Stepwise mutation of a nanobody against a molybdenum cofactor oxidoreductase domain protein

The target is a bacterial molybdenum cofactor oxidoreductase dimerisation domain-containing protein.

Target sequence: MAQPTEKQNIAQNAAEGCNTVTFTATDGTVVSFPLDFLIERGAIIADKINGESIADVMGCSNQLWIPGFPAKYFIRDIAKIDFTREDEVPPLPDFTDDGHDYTNRPNVSCKAEYVGRVGEPMVFEGWADDFDKRIVAVEFSLDDGISWTRHETTGADAVRWVWWTFEWTPQEEGMFAMKVRSVNEDGKASPIPAVHNFQVMA

Starting nanobody (both chains are numbered sequentially): QVQLQESGGGLVQAGGSLRLSCAASGNTFSIVKVGWYRQAPGKEREFVAGIKYSRIKDADSVKGRFTISRDNAKNTVYLQMNSLKPEDTAVYYCAAADYARRKNYWGQGTQVTVSS

Co-folded model of the target and the binder:
């Protein structure tokens, strides 16, 4: 997954006193977020235009990036960005509304490293949650699920989003896929692991 | 910061009802999961009922008897507890999970005692 190369920080462009950000795409698609949420996550607009304003970017490819969120929420071809003060801040989109019933969900942050070098440590990060159950471990596989490295999440409670980091030093160059699964207090692993693809260079 | 304050606990006869309230103060922009947990003496804290985004989940032990609800305008979560049993006796805690801040918040707890 490529990193953004042209970007503007949403916080730098926010009008004072606003609580809501609304994005309108060139095709008329509209989505709104709480401003403070986007600031806390470090959300950015990535494009190939090296400018300060992201308003009225017409005919240019650009994309919202919210670290750690699924790509389907990264609205593209943004034509307009409105900062407003609403009586009620809009609710966060349900980023787990993907047609699946299971609640045990690991995730890899888009801030996880995706390019590394042989002999140099790489750092990955993300989270996990299982609605009504505690996450007691996060497990990592670099061999397509044949073996797993277990990291206990000591002190986690069932309400808590478990935030994890994982450091790994590659010994070979090539293309890799890391699978991440989360284990709840009943000993059950997430049905579908998160997958992070990355490259290691010599 | 977010702070949570529970209220509505007390002593009630078996078969009776109570309504617990959890008022949140502070900036709640990224609270995506709220819920009620309980801890009986000598036991671990256990999940009772929760709201995550628009989904609601109840523990099997309270299904059909307890109802969680939320009033966003008041930043308050409620637990309506009906058909109470002595086994429901516990300290009840409100909890909230803040996705963006990577933090959990807990209230101080409210005692519920159900007499036989």
């Amino acid at each position: 997954m490529a990193q953004p190369t042209e970007k503007q920080n949403i916080a730098q462009n926010a009008a004072e006193g606003c609580n809501t950000v609304t994005f309108t795409a060139t095709d008329g698609t509209v989505v709104s977020f709480p401003l403070d949420f986007l600031i806390e996550r470090g959300a950015i607009i990535a494009d190939k235009i090296n400018g300060e304003s992201i308003a009225d970017v017409m005919g240019c490819s650009n994309q919202l990036w919210i670290p750690g969120f699924p790509a389907k929420y990264f609205i593209r071809d943004i034509a307009k960005i409105d900062f407003t003060r609403e009586d009620e801040v809009p609710p966060l989109p349900d980023f787990t509304d993907d047609g699946h019933d299971y609640t045990n969900r690991p995730n890899v942050s888009c801030k996880a490293e995706y390019v590394g070098r042989v002999g140099e440590p790489m750092v990955f990060e993300g989270w996990a949650d299982d609605f009504d159950k505690r996450i007691v471990a996060v497990e990592f596989s670099l061999d397509d699920g044949i073996s797993w490295t277990r990291h206990e999440t000591t002190g986690a409670d069932a309400v808590r989003w478990v935030w994890w980091t994982f450091e790994w030093t590659p010994q070979e160059e090539g293309m890799f896929a890391m699978k991440v699964r989360s284990v709840n207090e009943d000993g059950k692993a997430s049905p579908i692991p998160a997958v992070h693809n990355f490259q290691v260079m010599a | 910061q977010v702070q949570l304050q529970e209220s509505g606990g007390g002593l009630v006869q078996a078969g009776g009802s109570l309504r617990l309230s959890c008022a949140a103060s502070g900036n709640t922009f990224s609270i995506v999961k709220v819920g009620w947990y309980r801890q009986a003496p000598g036991k671990e804290r256990e999940f009772v009922a929760g709201i995550k985004y628009s989904r609601i989940k109840d523990a099997d032990s309270v299904k059909g008897r307890f109802t969680i609800s939320r009033d966003n305008a008041k930043n308050t979560v409620y637990l309506q507890m009906n058909s109470l049993k002595p086994e429901d006796t516990a300290v009840y805690y409100c909890a909230a999970a803040d996705y963006a801040r990577r933090k959990n918040y807990w209230g101080q707890g409210t005692q519920v005692t159900v007499s036989s």

Every structure and outcome here comes from computation, and none from measurement.

1. F29M+R55N changes CDR1 and CDR2 of the binder. F29 rests against target D36, F37 and E40, while R55 only grazes the target. In this model, the pair appears to leave the binder worse at binding, so the starting design remains the current lead. The binder shifts, M29 moves to target E86 and D87, and binder N27 loses its hydrogen bond to target D36. The displacement may explain the decline.

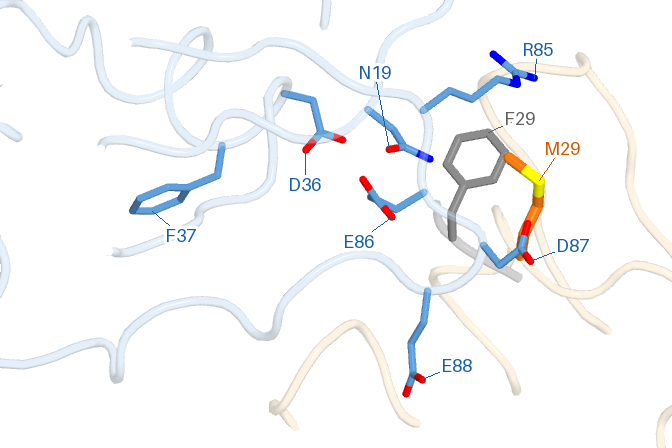
F29M near target D36, F37, E86 and D87, with the old side chain gray, the new one orange and target residues blue. Each close-up shows one of several predicted models, with close polar atoms joined by dashes; a bond that most other predictions lack is treated as absent in the text.

2. F29S+Y53F changes the same F29, along with CDR2's Y53, which lies along target L92, P93 and D94. The model suggests higher affinity than before, and this becomes the current lead. S29 meets target V89, F53 extends its contacts to target F95, and binder Y99 gains target F95 and a hydrogen bond to target R41. A ring without a hydroxyl may suit this largely nonpolar patch, though either mutation could be responsible.

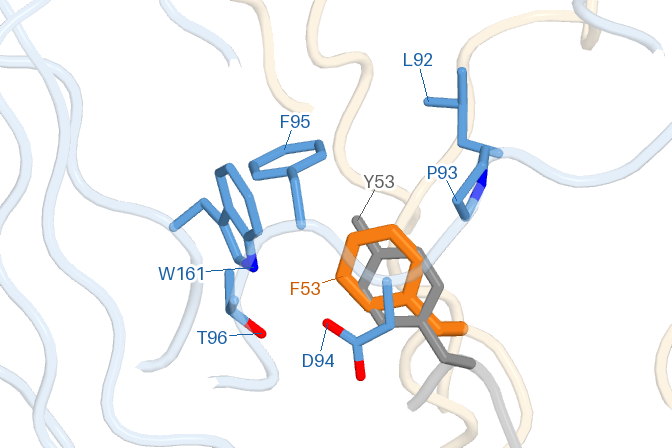
Y53F beside target L92, P93, D94 and F95.

3. K57I+R102N+Y105A removes two positive charges. CDR2's K57 forms a salt bridge with target D132. In CDR3, R102 pairs with target E125 and touches W163, and Y105 makes a backbone hydrogen bond to target R160. The predicted classification is strongly affinity-reducing. No reliable binding arrangement emerges, plausibly because neither neutral replacement can keep its salt bridge.

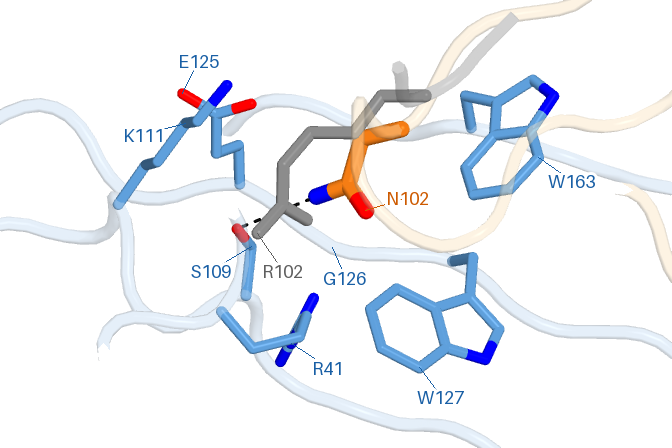
R102N near target S109, E125 and W163.

4. R55Y+A100I+R101K alters R55, which now bonds to target D94 and T96, and two CDR3 residues: A100, against target E40, and R101, paired with target D36. Against the current lead, the variant is predicted to be a far poorer binder. Its placement is uncertain. Tyrosine cannot replace arginine's charge, and isoleucine may crowd the alanine's site.

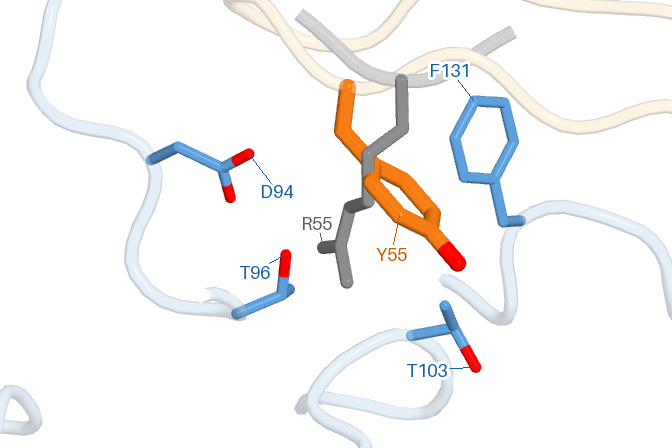
R55Y near target D94, T96 and F131.

5. S30G+F53Y+K103T returns a hydroxyl to F53, which spans target L92 to F95. CDR1's S30 has no lasting contact, and CDR3's K103 just brushes target W163. In this model, the mutations appear to weaken binding. Y53 keeps only target L92, G30 and T103 make no stable contact, and binder Y99 loses target R41. Poorer seating of the ring is one possible cause.

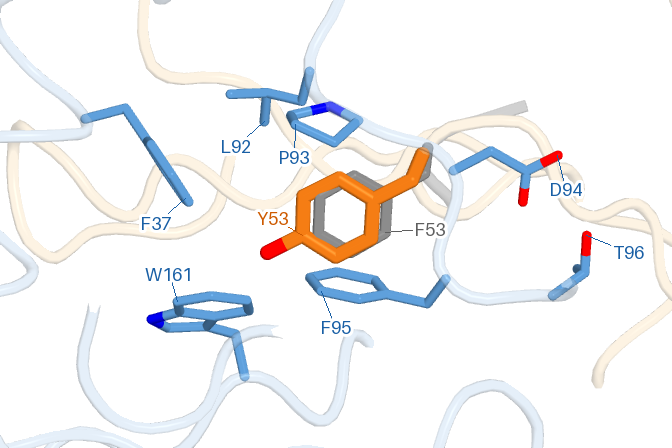
F53Y beside target L92, P93 and F95.

6. F53N+D98E replaces that ring with a small amide and lengthens CDR3's D98, which lightly touches target W163. The model suggests that affinity falls. N53 retains only target D94, and E98 makes little contact. New hydrogen bonds elsewhere apparently fail to make up for the lost nonpolar packing.

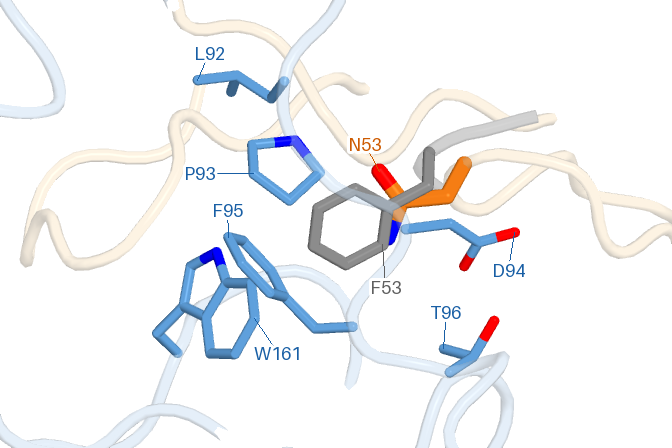
F53N beside target L92, D94 and F95.

7. S29F+F53Y+R101L reverses step 2, changing the residues against target V89 and L92 to F95, and also replaces R101, the partner of target D36. The variant is classed as sharply affinity-reducing in the prediction, with no dependable placement. Giving up the earlier gain and a salt bridge together could account for this.

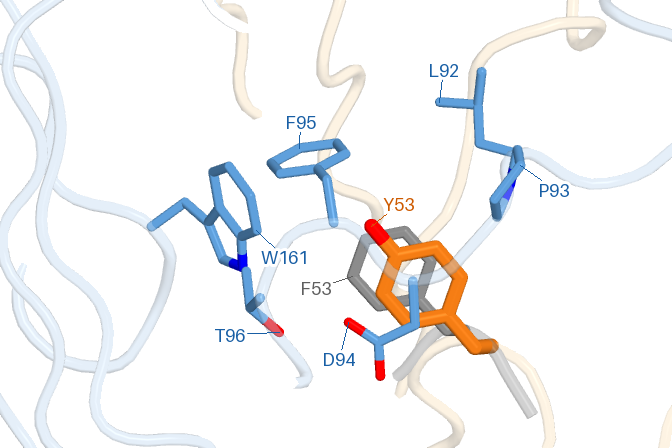
F53Y, overlaid on the earlier design's pose, near target L92, P93 and F95.

8. F53P+R101K again changes the ring beside target L92 to F95 and the arginine paired with target D36. The prediction is a much poorer binder than the current lead. P53 touches only target D94, K101 finds no steady partner despite its charge, and binder R55 loses its salt bridge to target D94. Proline covers little surface and may also distort CDR2.

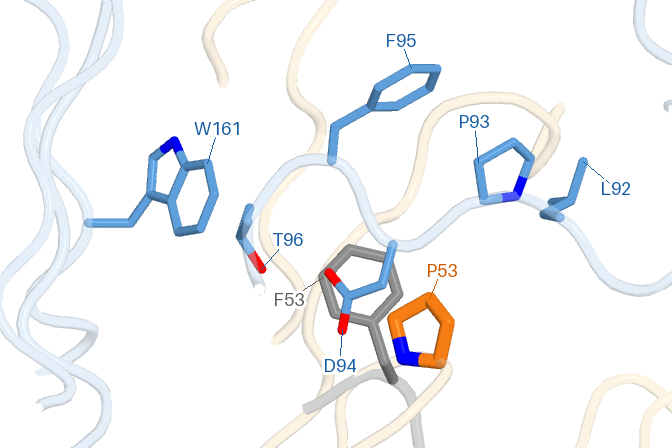
F53P beside target L92, D94 and F95.

9. Y99D+R102L changes two CDR3 residues. Y99 hydrogen-bonds to target R41 and nestles among F95, W127 and W163, while R102 bonds to target S109 and E125. In this model, binding appears far worse. D99 touches only target F69, and L102 keeps only W163. A carboxylate probably suits these aromatic surroundings badly, and leucine cannot pair with a glutamate.

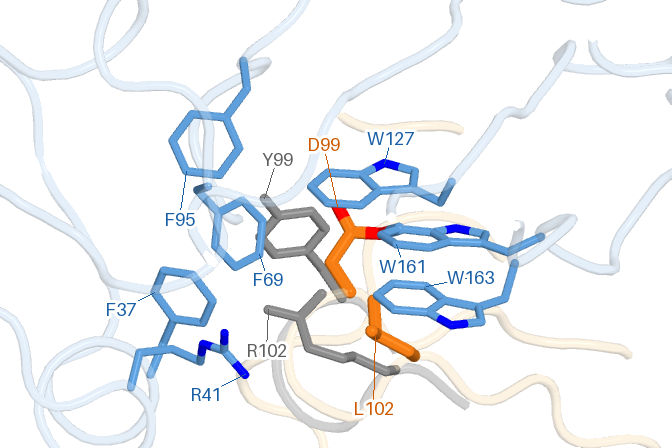
Y99D+R102L near target R41, F69, F95, W127 and W163.

10. I51D+K52V+F53M rewrites part of CDR2. I51 skims target F131, K52 pairs with target D129 and lies against F131 and W161, and F53 covers target L92 to F95. The model suggests much lower affinity and cannot settle on a complex. Valine may be too short here, and aspartate may disturb the nanobody's own packing.

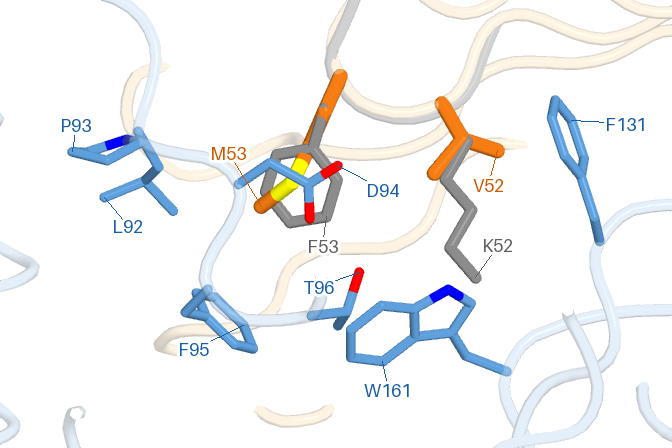
F53M and K52V, overlaid on the earlier design's pose, near target L92, F95, F131 and W161.

11. A95N+A97P replaces CDR3 alanines that sit against target R160 and W161, respectively. The predicted classification is affinity-reducing. The binder shifts, N95 has no persistent contact, and P97 stays on target W161. A larger side chain or a stiffer backbone may reposition the loop.

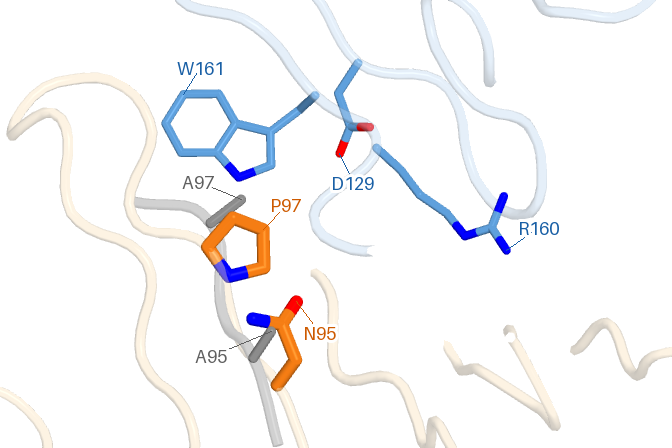
A97P and A95N near target D129, R160 and W161.

12. S29F+G50A+F53Y restores the starting residues at the sites facing target V89 and L92 to F95, and adds a methyl to CDR2's G50, which is marginally in contact with target F131. This is predicted to be a far poorer binder than the current lead. F29 meets target P34, D36 and V89, and Y53 keeps only P93 and D94. A50 presses against target F131 while binder K33 loses its packing there, hinting at crowding.

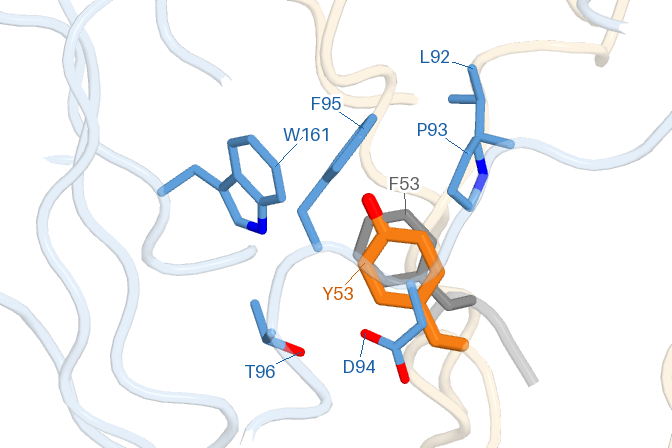
F53Y beside target P93, D94 and F95.

13. K52T+D98V shortens K52, which reaches target D129, F131 and W161, and removes the charge of D98, at the fringe of target W163. In this model, the pair appears to impair binding greatly, and the complex is poorly defined. Like valine, threonine may be too short to reach the target's rings, although D98V could also contribute.

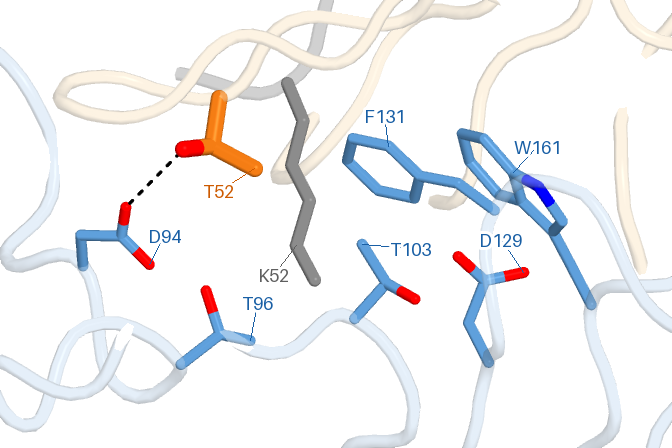
K52T near target D129, F131 and W161.

14. A97R+Y99F+R102P changes A97, against target W161, Y99, hydrogen-bonded to target R41, and R102, paired with target E125. The model suggests a steep drop in affinity and offers no trustworthy arrangement. A bulky arginine in an alanine's place, or a proline in place of a salt bridge, could be disruptive, so little can be concluded about Y99F.

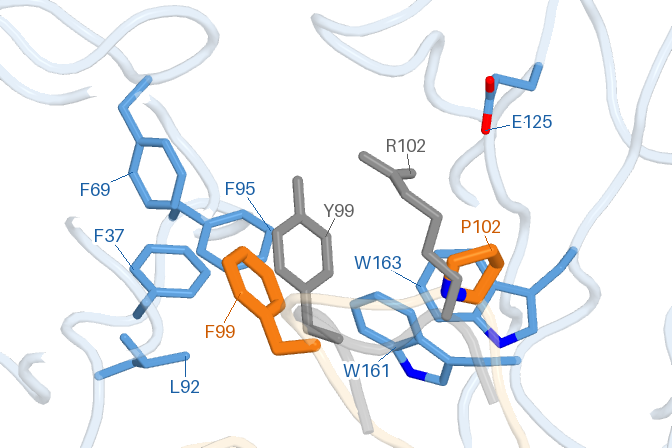
Y99F and R102P, overlaid on the earlier design's pose, near target F95, E125, W161 and W163.

15. A95N+R102Y alters the alanine against target R160 and the arginine contacting target S109, E125 and W163. The prediction classes it as strongly affinity-reducing, without a clear binding position. Tyrosine offers a ring but no charge for target E125, and A95N is also suspect after step 11.

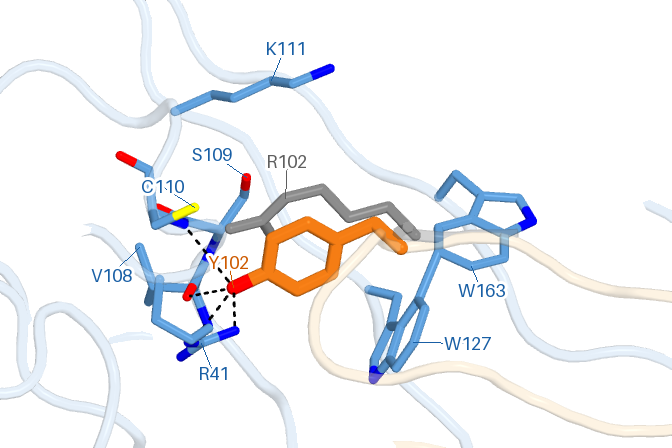
R102Y near target S109, K111 and W163.

16. F53Y+N104L+Y105L changes the ring along target L92 to F95 and the end of CDR3. There N104 hydrogen-bonds to the backbone of target W161, and the backbone of Y105 bonds to target R160. A much poorer binder is predicted, with its orientation unresolved. Leucine lacks asparagine's polar amide, which may loosen this end of the loop.

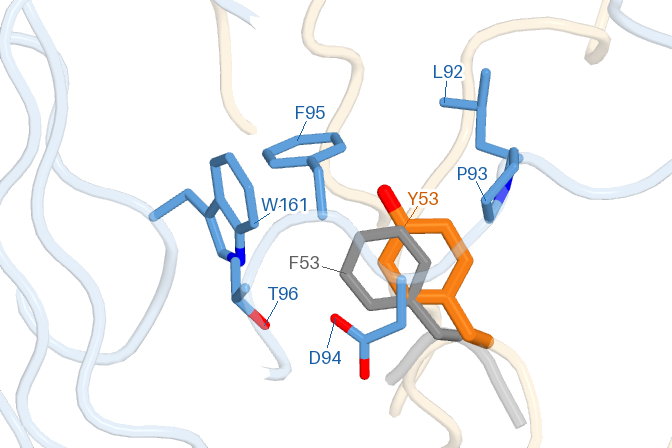
F53Y, overlaid on the earlier design's pose, near target L92, F95 and W161.

17. S30G+F53Y+D58Y combines the same ring change with mutations at S30 and CDR2's D58, neither of which holds a target contact. In this model, binding appears far weaker. The binder moves, Y53 slides to target P91 and L92, and binder Y99 loses target R41. G30 and Y58 remain unengaged, so the contacts do not explain why the decline exceeds that of step 5.

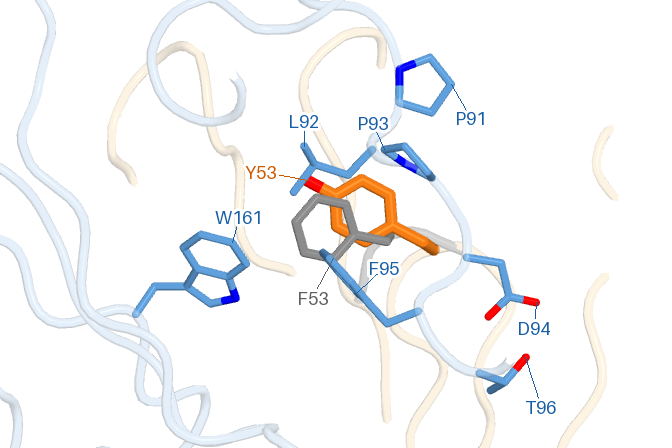
F53Y beside target P91, L92 and F95.

18. V32I+K52M+Y99I changes a residue in each CDR. V32 touches target L92 and W161, K52 pairs with target D129, and Y99 contacts target R41, F95, W127 and W163. The model suggests higher affinity, and this becomes the current lead. I32 keeps target W161, M52 lies against target Y102, F131 and W161, and I99 fits among target F69, F95, W161 and W163. Nonpolar packing seems to outweigh the lost salt bridge and hydrogen bond, though no mutation can be credited alone.

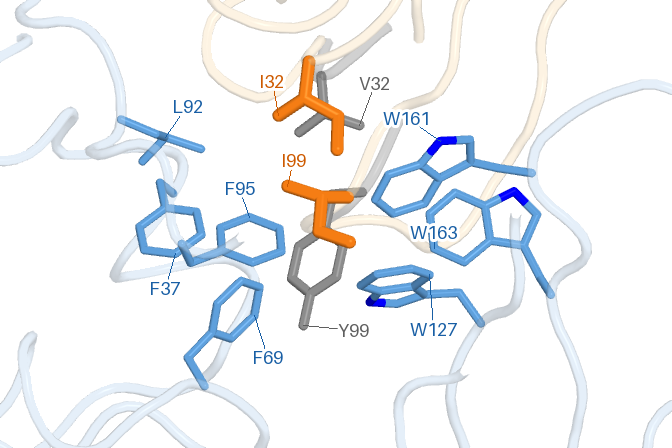
Y99I and V32I among target F69, L92, F95, W161 and W163.

The best design overall carries F29S+V32I+K52M+Y53F+Y99I, from steps 2 and 18. It is predicted to bind far better than the start, with moderate confidence in the modelled interface.

Final nanobody: QVQLQESGGGLVQAGGSLRLSCAASGNTSSIIKVGWYRQAPGKEREFVAGIMFSRIKDADSVKGRFTISRDNAKNTVYLQMNSLKPEDTAVYYCAAADIARRKNYWGQGTQVTVSS

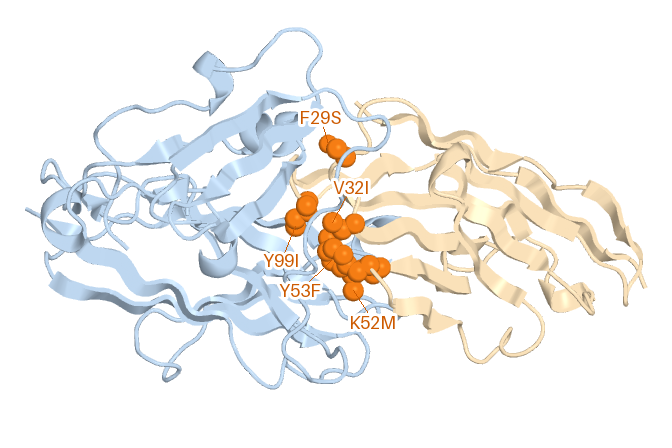
The final complex, with the target pale blue, the binder pale orange and side chains that differ from the start as orange spheres.

The predictions favor nonpolar side chains against the target's aromatic residues around W161: isoleucine at binder positions 32 and 99, a long, flexible methionine at 52, and phenylalanine at 53 along target P93 to F95. They also favor keeping small residues at binder positions 50, 95, 97 and 100, and serine at 29.

Around this center, the favored design pairs charges: binder K33 with target D129, R55 with D94, K57 with D132, R101 with E40, R102 with E125, and framework E44 with R134. Binder N104 bonds to the backbone of target W161, while framework Y37 and W106 cover target V159 and R160.

The predictions disfavor variants that replace binder R55, R101 or R102, put a short branched residue at 52, swap F53 for tyrosine or a smaller residue, or place an acid at 99. Because every mutation comes with others, these preferences remain inferences from combinations.